# Side-chain changes in a minibinder for a Cytophagales PIN domain protein

The target is a putative nucleic-acid-binding protein from Cytophagales that contains a PIN domain.

Target sequence: MKRIFLDTNVLLSFHSCDAEPILQKAIDLIFQNIQDDKFRGLISIVTFYQLLYFLEKKYASAKIASNRAYAYLELLEIGRFEPETLKGISYNFWPDYEDGLQYASALSCNAEVIITTNSKDFFASKIKVIDPLNFILQSGIE

Starting binder sequence: SPLVEANSFALGGIAINLLKKADNTDDEDGVIKELEDKFKAAFEKALAKADKELPGKEAEKTKKENKALYEKFLKTSKQYIKEHFEEMAKDQ

Co-folded model of the target and the binder:
């Protein structure tokens, strides 16, 4: 089963009222395939924290934010990382700490692809990087 | 168990989508009804898959675990929806 790692912005775009409808449809199709057990969906613990922060701002309610975020624990696996993997991340190639932490998590949980709306931020990745729409098209998902 | 994990993923995806749908309606009862219907369909599919793929005793154990997961997550997800509409009502 293919192990797919989701960047924070994929989850945020799903909940954002400003995201393009075609992007949200692509993310919804990815979630449907995870819920149908076609892929194993992965996020880092950094993503879970950032989702909580975003949702609390959106709803002005920690209760609603936590209810939304905790539902993802039934759909997605939180990818752990080993400190040794993190020590291998160079700030020359990962100037944004959050992207470096996500990459370390993706490596540690054997992700086969990183799905992100910001491919440029993952320029140093040795794991395949692809945006949600292109992932749908390349994988033949309906 | 892989079949219990697959059932969890199905229920989680349904809950996430219905909680998002709740943002765009004031029809609490309609959202809860849709949740109940989709959870029941996913649960029935999980029971059938256990019977198809597992030998008798293992199938019965898996169905019992999936029933427990279904009952727990249905209760939790309904509570999340109710809390959403309670919080929105405070916003007047």

All structures and binding outcomes here are computed rather than measured.

## Round 1: His84Trp

For the binder carrying His84Trp, predicted association with the target is strongly disfavored relative to the starting sequence. His84, on binder helix 3, hydrogen-bonds to the target's Arg68. Tryptophan may be too bulky here, but the variant cannot be placed reliably on the target, so that remains an inference. The starting sequence stays as the parent sequence, the best so far and the basis for the next change.

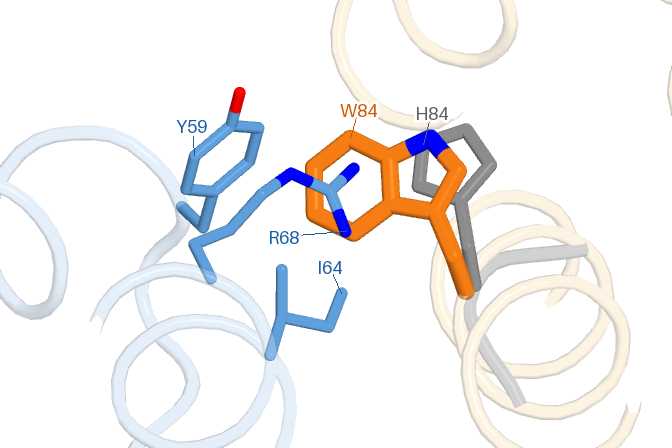
His84Trp overlaid on the parent's pose near target Tyr59, Ile64 and Arg68, with the old side chain gray, the new one orange and target residues blue. Each close-up shows one of several predicted models, with close polar atoms joined by dashes; the description keeps to bonds found in a majority of the models.

## Round 2: Ile16Phe

In our computational screen, Ile16Phe is predicted to weaken binding greatly. Ile16, on binder helix 1, nestles against the target's Ala71, Tyr72 and Leu75. Phenylalanine is also hydrophobic, but its larger, rigid ring probably fits this patch poorly, although there is no dependable model of the complex to confirm it. Ile16 stays.

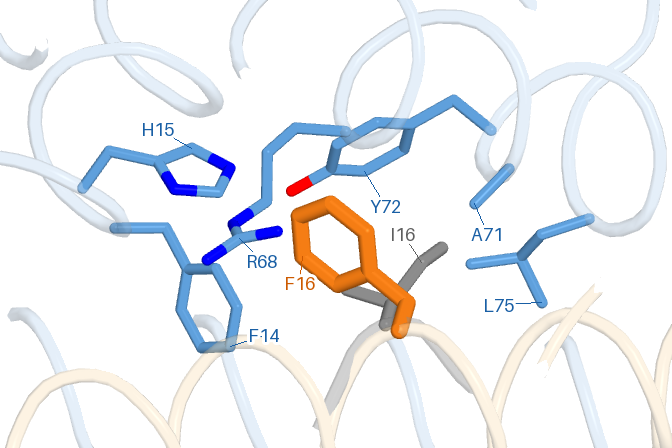
Ile16Phe overlaid on the parent's pose, with target Phe14, Ala71, Tyr72 and Leu75.

## Round 3: Phe9Arg

The Phe9Arg form of the binder is predicted to grip the target far more tightly. On helix 1, Phe9 lies against target Gln35, Arg40 and Leu75, and its backbone hydrogen-bonds to that of target Glu74. Arginine keeps the Leu75 contact and forms a salt bridge with target Asp37.

This polar pairing seems to outweigh both the nearby positive charge of Arg40 and the loss of bonds from binder positions 8 and 9 to the Glu74 backbone. The change carries forward.

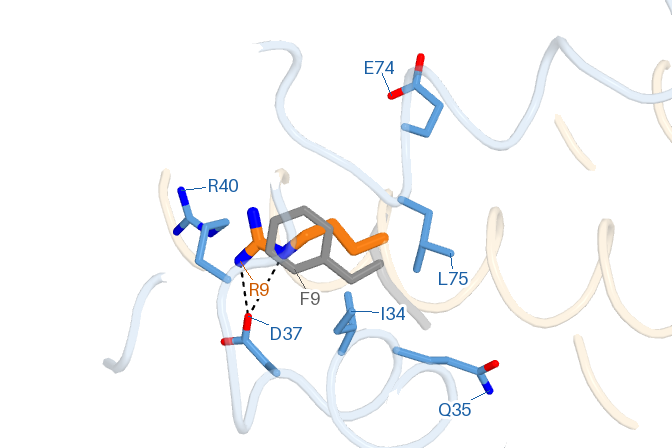
Phe9Arg with target Gln35, Asp37, Arg40, Glu74 and Leu75.

## Round 4: Ser8Arg

When introduced into this binder, Ser8Arg improves predicted binding. Serine hydrogen-bonds to target Glu74, whereas arginine forms a salt bridge with it and also bonds to its backbone. A long, positive side chain plausibly suits this acidic spot. Elsewhere, binder Arg9 settles against target Arg40, and binder Asn17 gains a hydrogen bond to target Gln35. Arg8 joins the parent sequence.

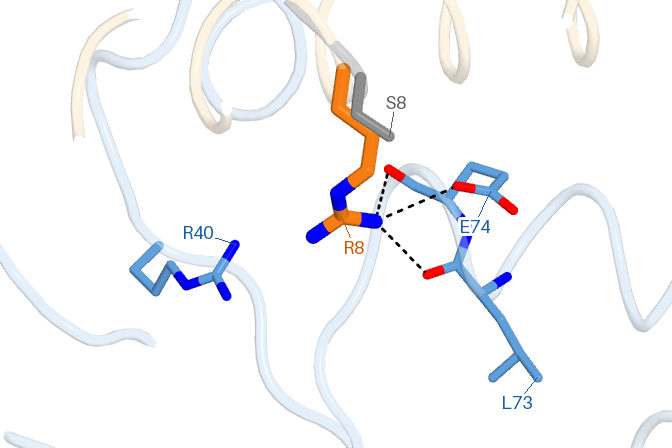
Ser8Arg beside target Arg40, Leu73 and Glu74.

## Round 5: Lys20Asp

With Lys20Asp, modelled association is disfavored relative to the parent sequence. Lys20, on helix 1, touches target Phe14 and His15 and hydrogen-bonds to the Phe14 backbone. Aspartate, shorter and unable to donate that bond, merely touches Phe14. Binder Ile16 also loses contact with Phe14, and binder Asn17 loses its bond to target Gln35, so the cost may be shared. Lys20 is retained.

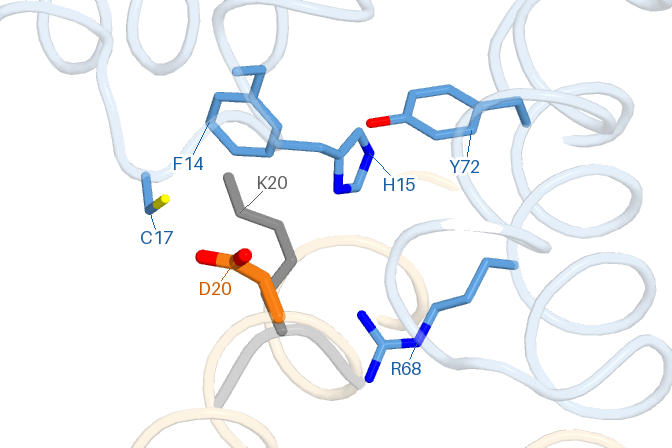
Lys20Asp with target Phe14, His15 and Cys17.

## Round 6: Arg8Leu

Arg8Leu is predicted to weaken binding sharply. Leucine rests against target Glu74 but can supply neither arginine's salt bridge nor its hydrogen bond to the backbone. Binder Phe73 and Tyr80 gain contact with target Tyr70, while binder Arg9 stops leaning on target Arg40. The added nonpolar contact apparently cannot replace the polar pairing, and Arg8 stays.

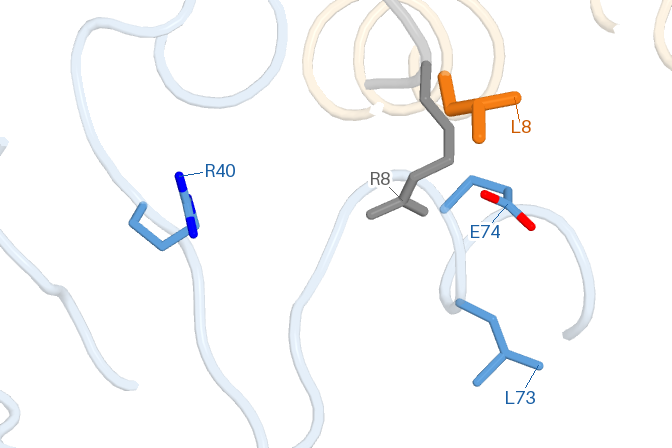
Arg8Leu beside target Arg40, Leu73 and Glu74.

## Round 7: Asp91Arg

The Asp91Arg form is expected to hold the target more tightly. Asp91, near the end of helix 3, has no lasting contact with the target. Arginine reaches the backbone of target Tyr59 and Ala60, where a helix gives way to a loop, and forms hydrogen bonds there. Backbone carbonyls are often exposed at helix ends, which may explain why a long donor helps. The change is kept.

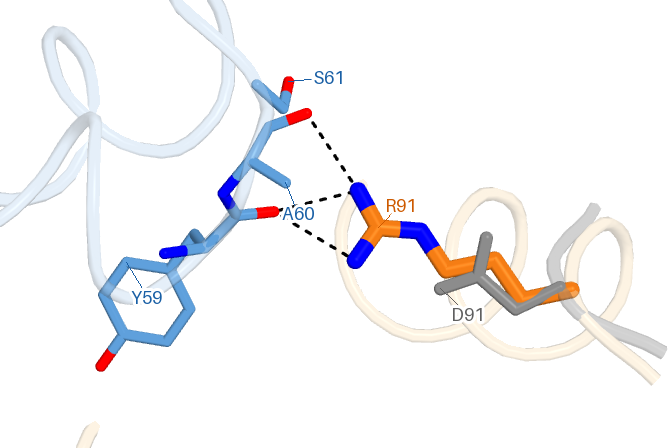
Asp91Arg near target Tyr59, Ala60 and Ser61.

## Round 8: Phe73Leu

Introducing Phe73Leu improves computed binding. Both side chains sit on helix 3 and touch target Glu74, so the direct contact does not explain the gain. The smaller leucine may let its neighbors settle, since binder Arg8 now lies against Glu74 and binder Tyr80 reaches target Ala71. The parent sequence takes on the leucine.

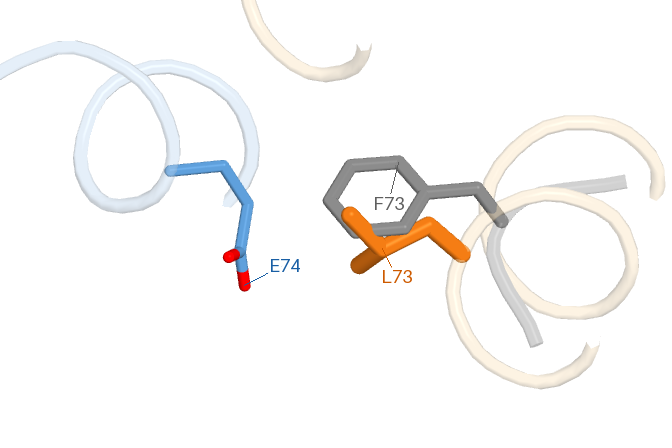
Phe73Leu next to target Glu74.

## Round 9: Arg9His

For the binder carrying Arg9His, predicted association is about on par with the parent sequence. In the current parent, Arg9 forms salt bridges with target Asp37 and Glu77 and touches Leu75, but sits near the positive target Arg40. Histidine hydrogen-bonds to Asp37 and contacts target Gln35, Arg40 and Leu75, while binder Ala10 gains a backbone-to-backbone bond with Gln35.

Arginine and histidine both engage Asp37 and phenylalanine does not, which suggests that a polar link matters more than a full charge. Arg9 remains.

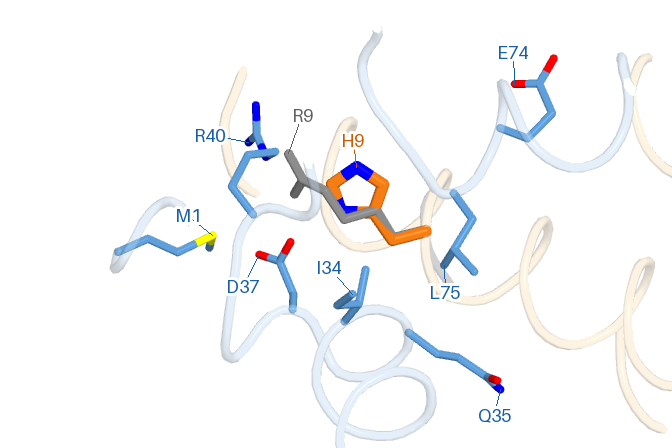
Arg9His with target Gln35, Asp37, Arg40 and Leu75.

## Round 10: Lys20Met

Our screen predicts that Lys20Met weakens binding. Methionine preserves lysine's contacts with target Phe14 and His15 but lacks the hydrogen bond to the Phe14 backbone. Aspartate loses the same bond, so lysine's amino group probably matters beyond the chain that carries it. Lys20 stays.

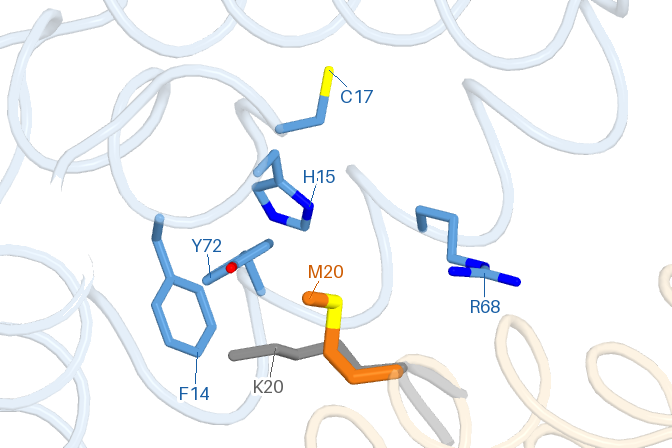
Lys20Met with target Phe14, His15 and Cys17.

## Round 11: Tyr80Arg

The Tyr80Arg form is modelled to grip the target less tightly. Tyr80, on helix 3, covers target Asn67 and Ala71. Arginine touches both and adds a hydrogen bond to the Asn67 backbone, so the contacts alone do not account for the decline. A flat ring may fit this helical surface better than a flexible, charged chain. Tyr80 is kept.

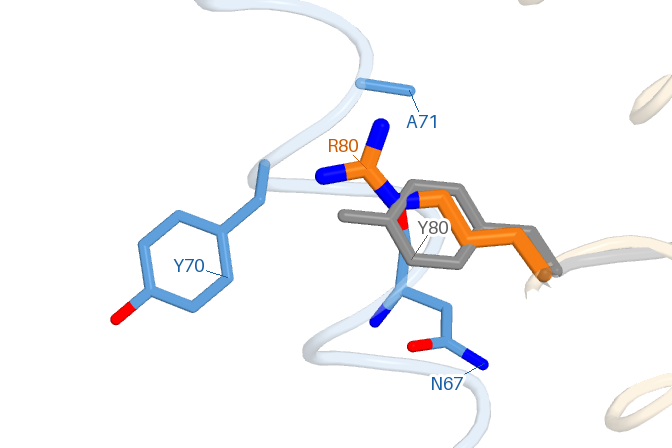
Tyr80Arg against target Asn67, Tyr70 and Ala71.

## Round 12: Asp23Thr

In this binder, Asp23Thr severely impairs predicted binding. Asp23, on helix 1, touches and hydrogen-bonds to target Tyr59 and forms a salt bridge with target Arg68. Neutral threonine only rests against Tyr59. The binder also shifts on the target, and its Tyr80 loses contact with target Ala71, suggesting that the carboxylate helps position the whole interface. Asp23 stays.

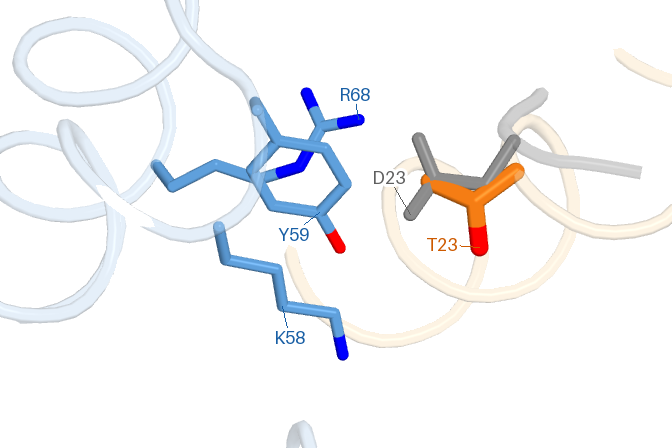
Asp23Thr with target Lys58, Tyr59 and Arg68.

## Round 13: Asn17Leu

With Asn17Leu, computed association is less favorable than for the parent sequence. The amide of Asn17, on helix 1, hydrogen-bonds to target Gln35, whereas leucine finds no consistent partner. Binder Arg9 gains contact with target Arg40, but binder Lys20 and Tyr80 lose target His15 and Ala71, respectively. The missing amide is a likely cause, and Asn17 is retained.

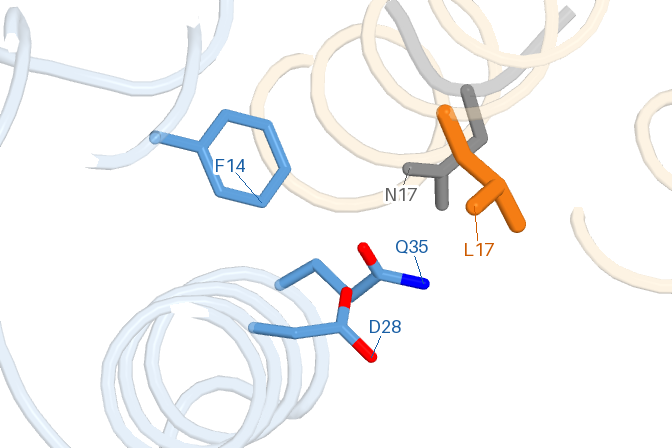
Asn17Leu near target Phe14, Asp28 and Gln35.

## Round 14: Glu83Asn

Glu83Asn is predicted to leave binding essentially unchanged. From helix 3, either side chain lies against target Lys63 and hydrogen-bonds to target Asn67. The negative charge therefore seems dispensable, despite the neighboring lysine. The parent sequence keeps Glu83.

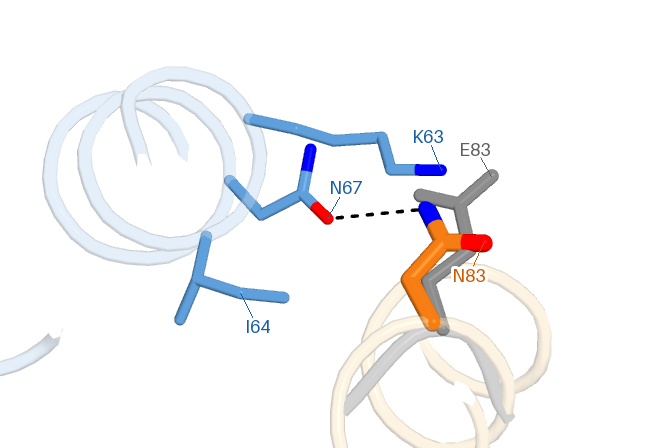
Glu83Asn with target Lys63, Ile64 and Asn67.

## Round 15: Asn17Ile

The Asn17Ile form is expected to hold the target less tightly. Isoleucine touches target Phe14 but gives up the bond to target Gln35. Meanwhile, binder Lys20 gains a hydrogen bond to target Gln24 and loses contact with target His15. As with leucine, a hydrophobic side chain appears to be a poor substitute for the amide. Asn17 stays.

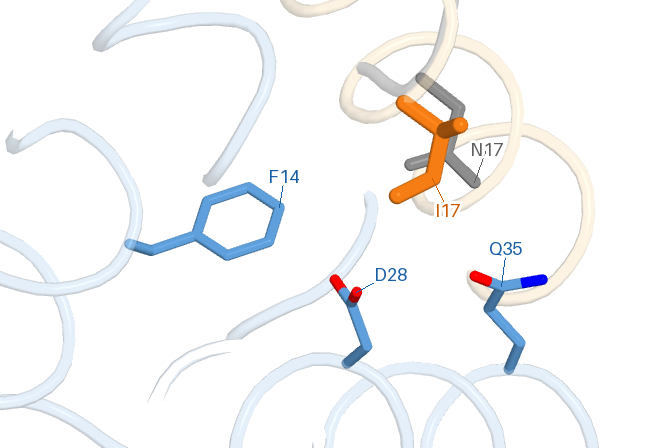
Asn17Ile near target Phe14, Asp28 and Gln35.

## Round 16: His84Glu

When introduced into the parent sequence, His84Glu impairs predicted binding. Histidine's hydrogen bond to target Arg68 becomes a salt bridge, which looks attractive and leaves the result unexplained. Since Arg68 already pairs with binder Asp23, another carboxylate may not repay the cost of shedding its water. His84 is kept.

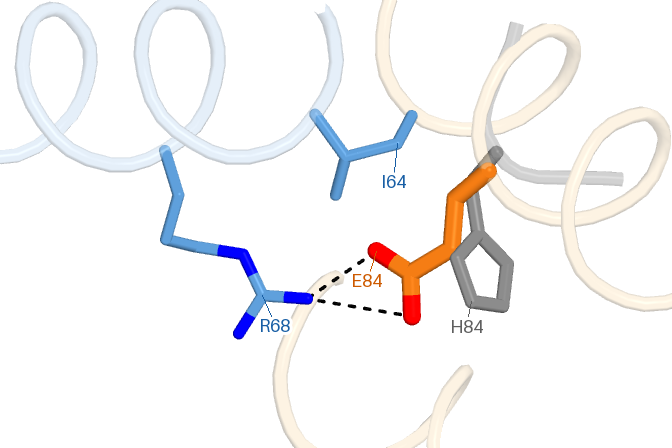
His84Glu beside target Ile64 and Arg68.

## The resulting design

The best-ranked design is the round 8 sequence, which combines Ser8Arg, Phe9Arg, Phe73Leu and Asp91Arg. It is predicted to bind far better than the starting sequence, and its interface is modelled with confidence.

Final binder sequence: SPLVEANRRALGGIAINLLKKADNTDDEDGVIKELEDKFKAAFEKALAKADKELPGKEAEKTKKENKALYEKLLKTSKQYIKEHFEEMAKRQ

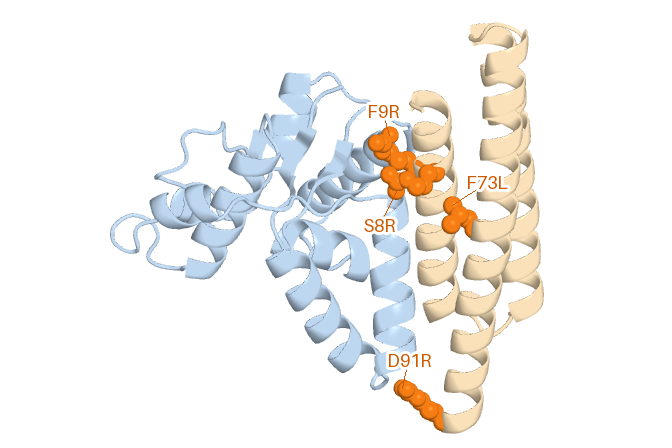
The whole final complex, with the target pale blue, the binder pale orange and the side chains that differ from the start as orange spheres.

## What this target wants from a binder

On binder helix 1, the predictions favor a compact hydrophobic side chain flanked by polar ones. Ile16 fits against target Phe14, Ala71, Tyr72 and Leu75. Toward one end, position 8 favors arginine beside target Glu74, although its salt bridge is not evident in the final model, and position 9 favors arginine or histidine as a partner for target Asp37. Further along, binder Asn17 offers an amide to target Gln35, Lys20 a donor to the target's Phe14 backbone, and Asp23 a carboxylate to target Tyr59 and Arg68.

On binder helix 3, the predictions favor leucine over phenylalanine at 73, tyrosine at 80, histidine at 84 and an arginine at 91 that can reach the target's backbone. Position 83 accepts either glutamate or asparagine.

The largest predicted penalties come from bulkier aromatic residues at binder positions 16 and 84, leucine at 8 and threonine at 23. The predictions also disfavor hydrophobic residues at 17, loss of the donor at 20, and arginine at 80 or glutamate at 84, even though those charged side chains form a new hydrogen bond or salt bridge.